The target is a thioredoxin family protein from Flavobacteriaceae.

Target sequence: MKHLLIALIFPLLFGTTSTNKVIGDVEWSTDYETVIKKAKKGDKNIILYFTGSDWCGPCKMLKKDLFATEEFKEIAKHYELLYIDIPRNNDLLTEKQLKHNMDLMAKYNKKGVFPNLKVLDSKGREKGALHGYSMNGEVQHHIKFLKKYMD

Starting binder: DLSNFPYSDSIVLIVTEEEAKKLKKRYSKIFKKLADDEDVALLFWPEPGPNGTYFVHIEIYSDDLDLVEEIAEIFLEGDDDDQ

Co-folded model of the target and the binder:
């Protein structure tokens, strides 16, 4: 009898909530609706980042050279953060998360370009975008872009 | 020697086979225009992706930052039909 009750509890602990992503002590949401709600409450813009975690060389280097830095951590305080991964290996995401990410690709990254770094307002309207990365550690263009749209 | 260029950009596109063919034509046109220009290098590298897609790698190197940005935008422009 007690073993059946324990089994029923486990499914509730795993729920359907998205797993957030942590880069350089900065937490990114992986859920669009959550980020929109938080951005409205906090009167903040949104950083939207499209990456290919297991195939995109310039994306991996931008993660290291920008998103993992203390300078980005200070900028990130002014934004809500949305991390959208399109992996080659579909086993890295749940089916629900993959569909969510592909829907955002269709909405915000129709050309399929990577890396793609966007700023949205709290209504999901695009304010600006950057694509690509030099892969040489020079991220001042990205920093200037993100500082331009703070608040 | 690509390391001597002060400016570069690297992008990857996830595209259909049809779009990859269009990008290859675009690359060939740009490459022909740049054939004698020692101040620019353009790398174009398609590979098969998942579910019949392609990853198209584009790397641009130049002494001219505006040229790097211009070439990148040519690859990112939509495929508008001719009138």
């Amino acid at each position: 009898m007690k073993h059946l009750l324990i089994a029923l509890i486990f499914p509730l602990l795993f729920g359907t909530t998205s797993t957030n992503k942590v880069i350089g002590d900065v937490e990114w949401s992986t859920d669009y609706e959550t980020v929109i709600k938080k951005a409205k409450k906090g009167d903040k813009n949104i950083i939207l980042y499209f990456t290919g975690s297991d195939w995109c060389g310039p994306c991996k280097m931008l993660k290291k050279d920008l998103f993992a830095t203390e300078e980005f951590k200070e900028i990130a305080k002014h934004y809500e953060l949305l991390y959208i991964d399109i992996p080659r290996n579909n086993d890295l995401l749940t089916e629900k998360q993959l569909k969510h990410n592909m829907d955002l690709m269709a909405k915000y990254n129709k050309k399929g370009v990577f890396p793609n770094l966007k700023v949205l307002d709290s209504k999901g309207r695009e304010k600006g975008a950057l694509h690509g990365y030099s892969m040489n550690g020079e991220v001042q263009h990205h920093i200037k872009f993100l500082k331009k749209y703070m608040d | 020697d690509l390391s001597n260029f002060p400016y570069s950009d690297s992008i990857v596109l996830i595209v259909t086979e049809e779009e990859a063919k269009k990008l290859k034509k675009r690359y060939s046109k740009i490459f022909k225009k740049l054939a004698d220009d020692e101040d620019v290098a353009l790398l174009f590298w398609p590979e098969p992706g998942p579910n019949g897609t392609y990853f198209v790698h584009i790397e641009i190197y130049s002494d001219d930052l505006d040229l790097v940005e211009e070439i990148a935008e040519i690859f990112l422009e939509g495929d508008d039909d001719d009138q």

All structures and changes in binding described here are computed predictions, not measurements.

Problem: In the binder's second strand, P48 only grazes the target's R88. What does P48E do?

Solution: Predicted binding stays about the same, and the edit is dropped. E48 hydrogen-bonds to R88 through the backbone, which apparently adds little.

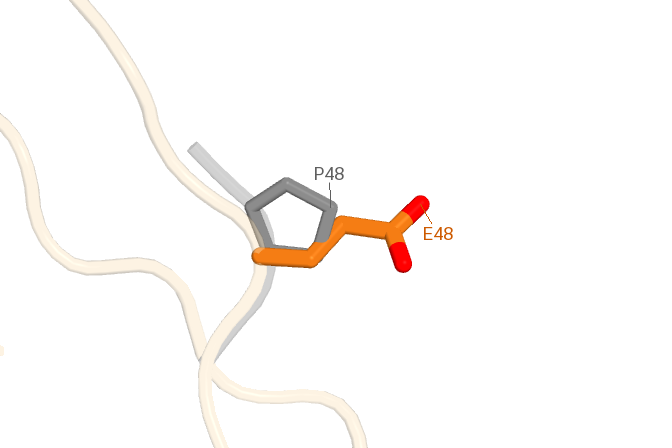
Binder edit P48E, with the old side chain gray and the new one orange; target residues, blue in other close-ups, are too distant to appear. Each close-up shows one of several predicted models, with close polar atoms joined by dashes; only those that persist from model to model count as bonds in the text.

Problem: In the binder's first strand, S10 packs against target P58 and M135 and pairs backbones with Y133, while I11 rests on target V113 and G132. Binder E47 forms a salt bridge with target R88. How does S10F+I11E+E47D fare?

Solution: It is predicted to impair binding and is set aside. F10 adds packing on target S134, and E11 exchanges V113 for hydrogen bonds to target H131 and G132. The shorter D47 loses the salt bridge. Either loss could be responsible.

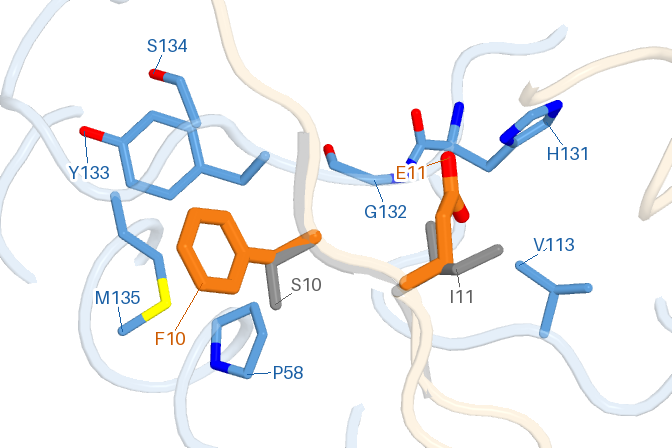
S10F+I11E beside target P58, V113 and H131 through M135.

Problem: Binder V15, in the first strand, and E77, in the second helix, each brush the target's K111. What follows from V15W+E77A?

Solution: The pair is predicted to impair binding severely and is discarded. W15 finds no steady partner, and A77 remains marginal. The contacts do not explain so large a drop.

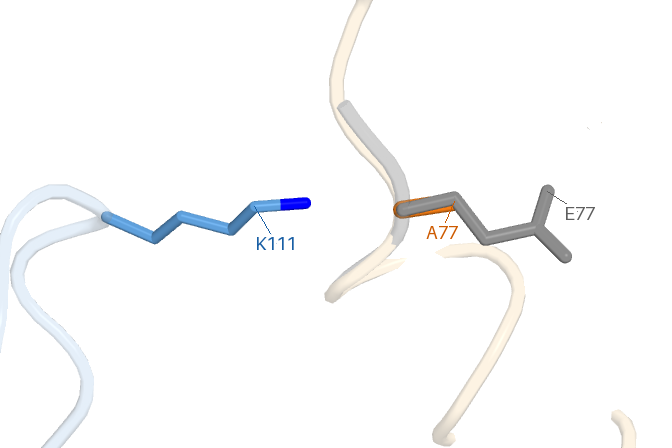
E77A near target K111.

Problem: G78, in a binder loop, hardly reaches the target's K111. Does G78A matter?

Solution: Predicted binding is essentially unchanged, so glycine stays. A78 is just as peripheral, its methyl probably having little to pack against.

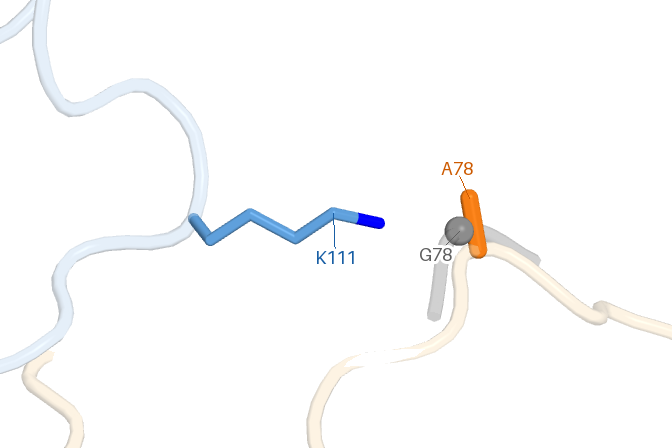
G78A near target K111.

Problem: What about G78E, which puts a negative charge on that glycine's site near target K111?

Solution: Again predicted binding holds level, and glycine stays. No salt bridge forms, suggesting that this position lies too far toward the edge to contribute.

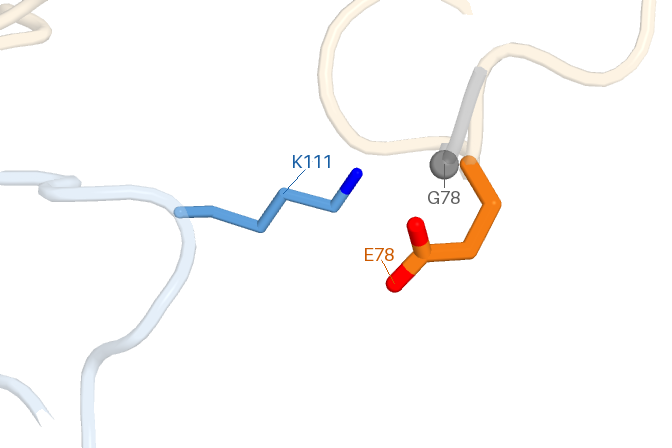
G78E near target K111.

Problem: L76, in the binder's second helix, packs on target V113 and H131. What is the effect of L76Y?

Solution: The edit is predicted to impair binding and is not kept. Y76 touches the same residues, while binder E73 loses its hydrogen bond to H131. The large ring may fit less comfortably than an aliphatic side chain.

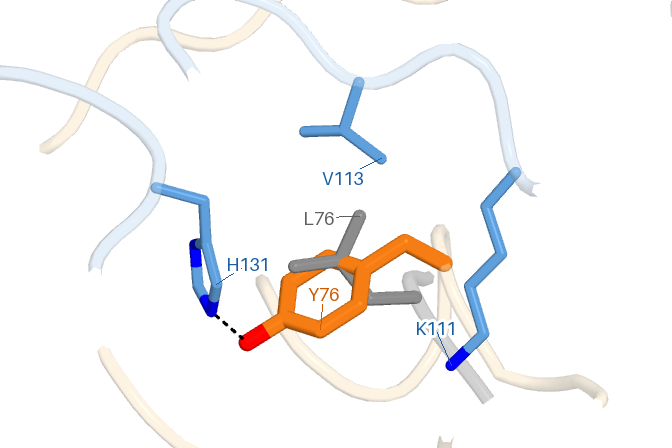
L76Y with target K111, V113 and H131.

Problem: Binder V15 skims target K111, F55 in the third strand packs on target W55 and R88, and E73 in the second helix hydrogen-bonds to target H131. How does V15E+F55L+E73Y compare with the best design so far?

Solution: It is predicted to impair binding greatly and is dropped. L55 holds W55 but loses R88, while E15 and Y73 only graze target M102 and H131, respectively. The binder shifts, with its Y7 meeting target S134 and its S8 and D9 losing hydrogen bonds to the target backbone. That rearrangement may be the cost, though no single edit can be blamed.

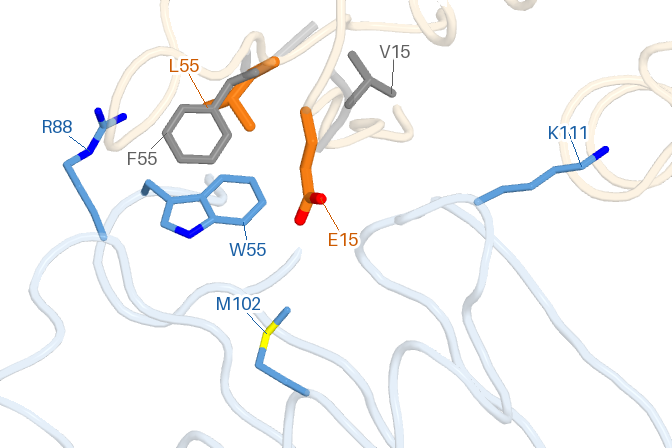
F55L+V15E with target W55, R88, M102 and K111.

Problem: Binder S10, V12 and I14 pair backbones with target Y133, F114 and G112, respectively. S10 also packs on target P58 and M135, V12 on W55 and P58, and I14 on W55 and F114. What does S10A+V12R+I14T do?

Solution: Predicted binding is badly impaired, and the variant is discarded. It cannot be placed on the target with confidence. A long, charged arginine and a polar threonine probably suit this nonpolar surface poorly.

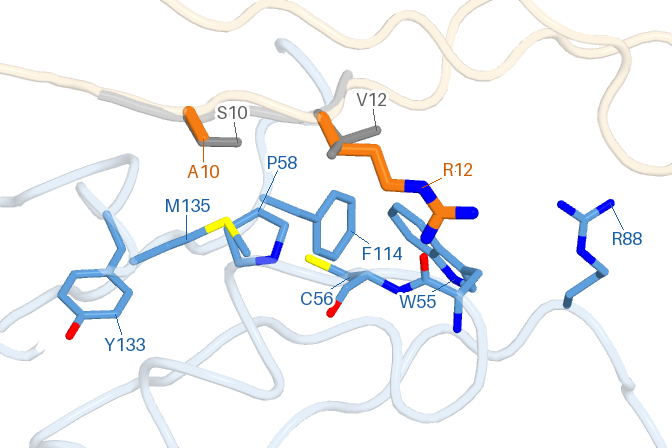
V12R+S10A, overlaid on the earlier design's pose, near target W55, P58, F114 and M135.

Problem: On the opposite face of that strand, binder I11 packs on target V113 and G132, and L13 on V113. What happens with I11S+L13E?

Solution: This variant is predicted to impair binding sharply and is not kept. No reliable binding arrangement emerges. Making both side chains polar likely removes the hydrophobic cover over V113.

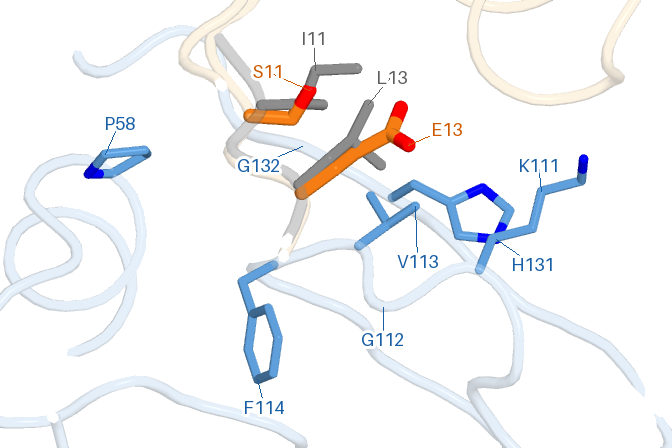
I11S+L13E near target V113, H131 and G132.

Problem: The binder's helical E77 lies at the fringe of target K111. What comes of reversing its charge with E77R?

Solution: Little changes in predicted binding, so E77 remains. R77 is equally marginal, and binder E73 loses its hydrogen bond to target H131. Neither that bond nor the charge at 77 seems to matter much.

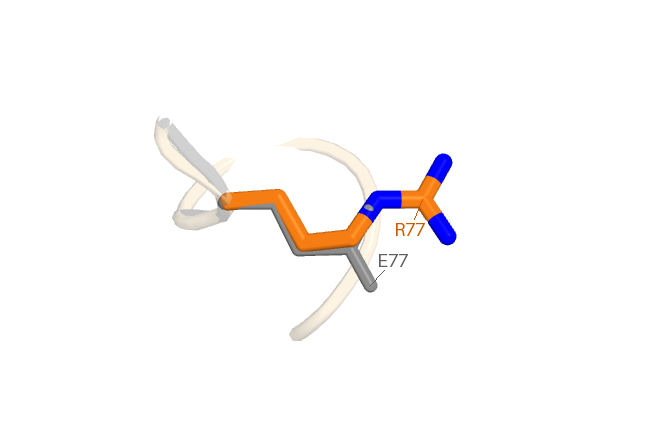
E77R, with no target residue near enough to draw.

Problem: D9, in the binder's first strand, hydrogen-bonds to the backbone of target Y133. What does D9N do?

Solution: It is predicted to improve binding and becomes the best design so far. N9 bonds to the backbone of both target H131 and Y133 and packs on G132, although binder E73 lets go of H131. The likely advantage is that an amide can donate hydrogen bonds as well as accept them, whereas a carboxylate only accepts.

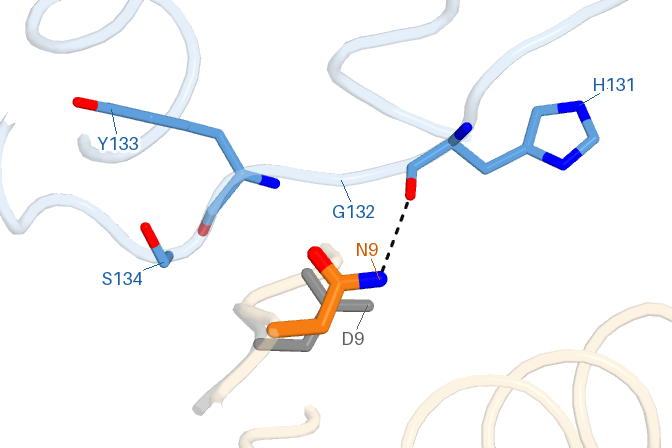
D9N beside target H131, G132, Y133 and S134.

Problem: Binder S10 lies against target P58 and M135, and V12 against target W55 and P58. With N9 in place, how does S10Y+V12I fare?

Solution: The pair is predicted to improve binding, and both edits are carried forward. Y10 keeps serine's partners, I12 additionally reaches target C56, and backbone pairing persists. Larger side chains plausibly cover this nonpolar patch more fully, though their separate shares are unknown.

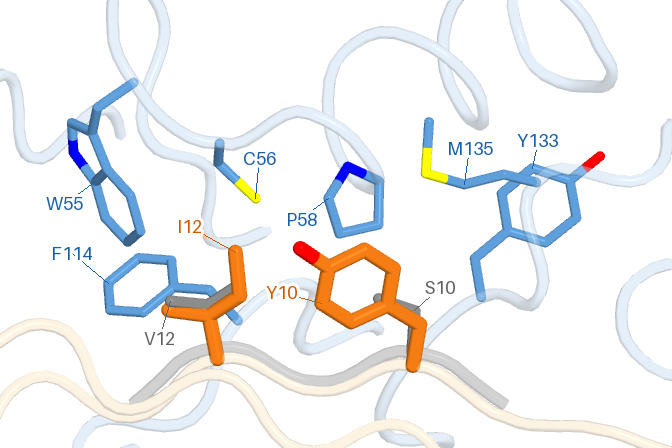
S10Y+V12I against target W55, C56, P58 and M135.

Problem: Binder Y10 now packs on target P58 and M135. What does removing its hydroxyl with Y10F do?

Solution: Predicted binding is comparable, and tyrosine stays. F10 adds packing on target Y133 and S134. Elsewhere, binder S8 and L76 gain hydrogen bonds, while I11's packing and E47's salt bridge disappear. The hydroxyl seems dispensable, which also suggests that S10F was not the trouble in S10F+I11E+E47D.

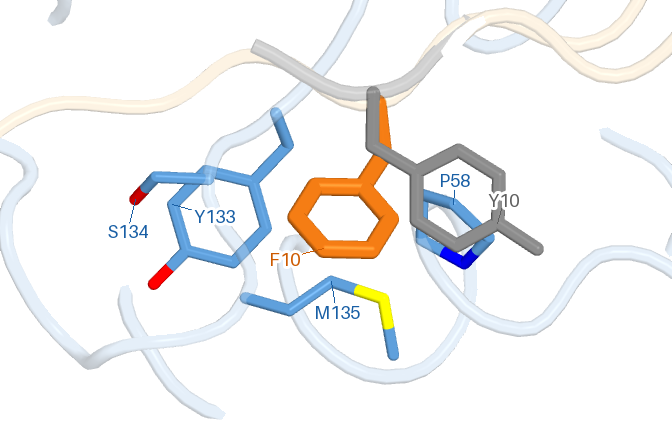
Y10F with target P58, Y133, S134 and M135.

Problem: Binder N9 bonds to the backbone of target H131 and Y133 and rests on G132. What is the effect of N9Y?

Solution: A large impairment of binding is predicted, so asparagine stays. Y9 packs on H131 but makes neither hydrogen bond. Binder I11 also leaves G132, while L76 gains a backbone bond to target K111. Position 9 appears to need a compact polar group that can meet the target's backbone.

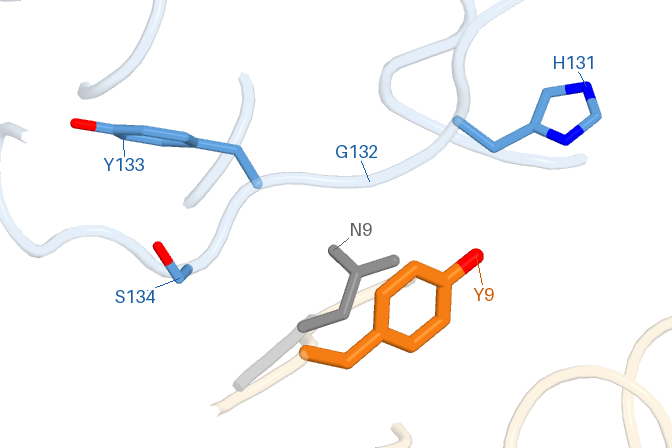
N9Y beside target H131, G132, Y133 and S134.

Problem: Binder I14 packs on target W55 and F114. In the binder's second helix, L65 has no steady target contact, and L76 packs on target V113 and H131. What does I14L+L65Y+L76I do?

Solution: Together the edits are predicted to improve binding, giving a new best design so far. L14 loses W55 but keeps F114 and its backbone pairing with target G112. Y65 packs on and hydrogen-bonds to target H141, and I76 adds target K111, while binder I11 slips off V113. The new helix contacts may outweigh the losses, but no edit is tested alone.

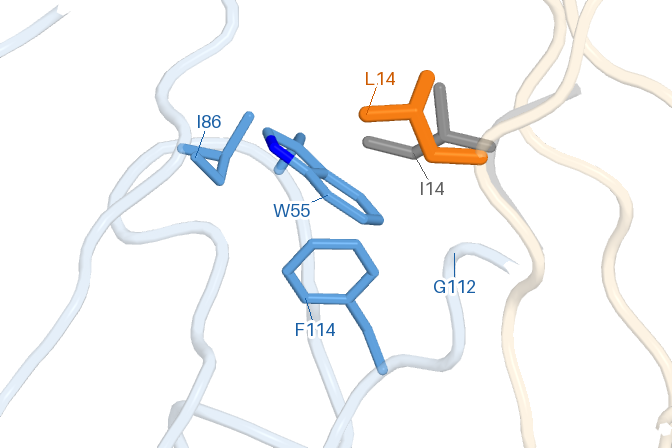
I14L near target W55, I86, G112 and F114.

Problem: Binder E77 still makes only glancing contact with target K111. What does E77F do?

Solution: Predicted binding hardly moves, and the edit is left out. F77 packs on target K111 and H131, but contact at this edge apparently brings little net benefit.

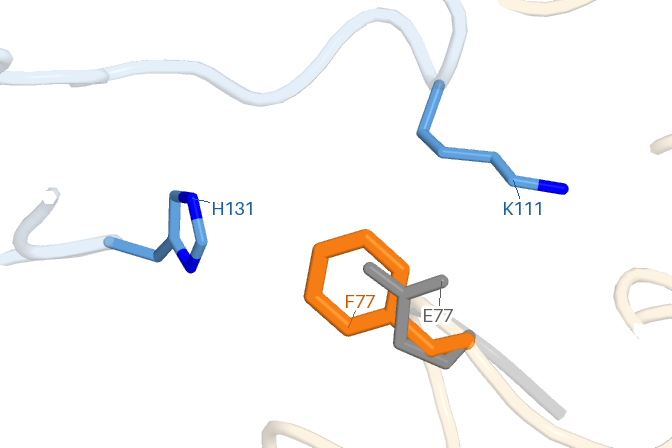
E77F with target K111 and H131.

The best design overall carries D9N+S10Y+V12I+I14L+L65Y+L76I. It has a confidently modelled interface and is predicted to bind far better than the starting design.

Final binder: DLSNFPYSNYIILLVTEEEAKKLKKRYSKIFKKLADDEDVALLFWPEPGPNGTYFVHIEIYSDDYDLVEEIAEIFIEGDDDDQ

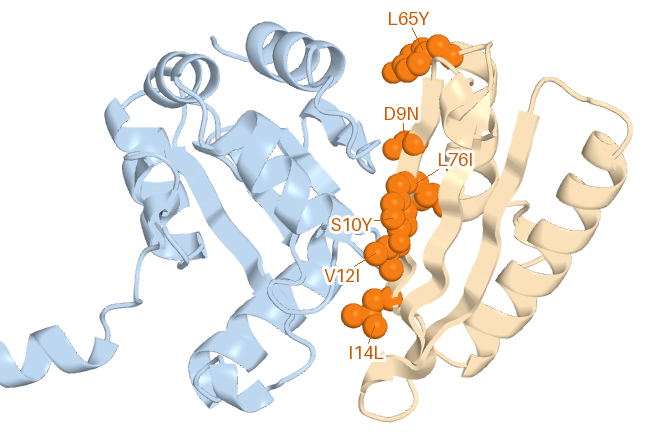
The final complex, with the target pale blue, the binder pale orange and side chains that differ from the start as orange spheres.

The predictions favor a binder strand whose positions 10, 12 and 14 pair backbones with target Y133, F114 and G112. They favor asparagine at 9, an aromatic ring at 10 over target P58 and M135, and aliphatic side chains at 11 through 14, facing target W55, C56, P58, V113 and F114. Around this strand, the best design keeps E47, P50 and F55 against target R88, with F55 also on W55. Its helix sets tyrosine at 65 against target H141 and an aliphatic residue at 76 against V113 and H131.

The predictions disfavor tyrosine at 9 or 76 and combinations that put polar or charged residues at 11 through 14. Replacing V15, E47 or F55 calls for caution, though those edits appear only in groups. Single edits at 48, 77 and 78 offer no clear predicted gain.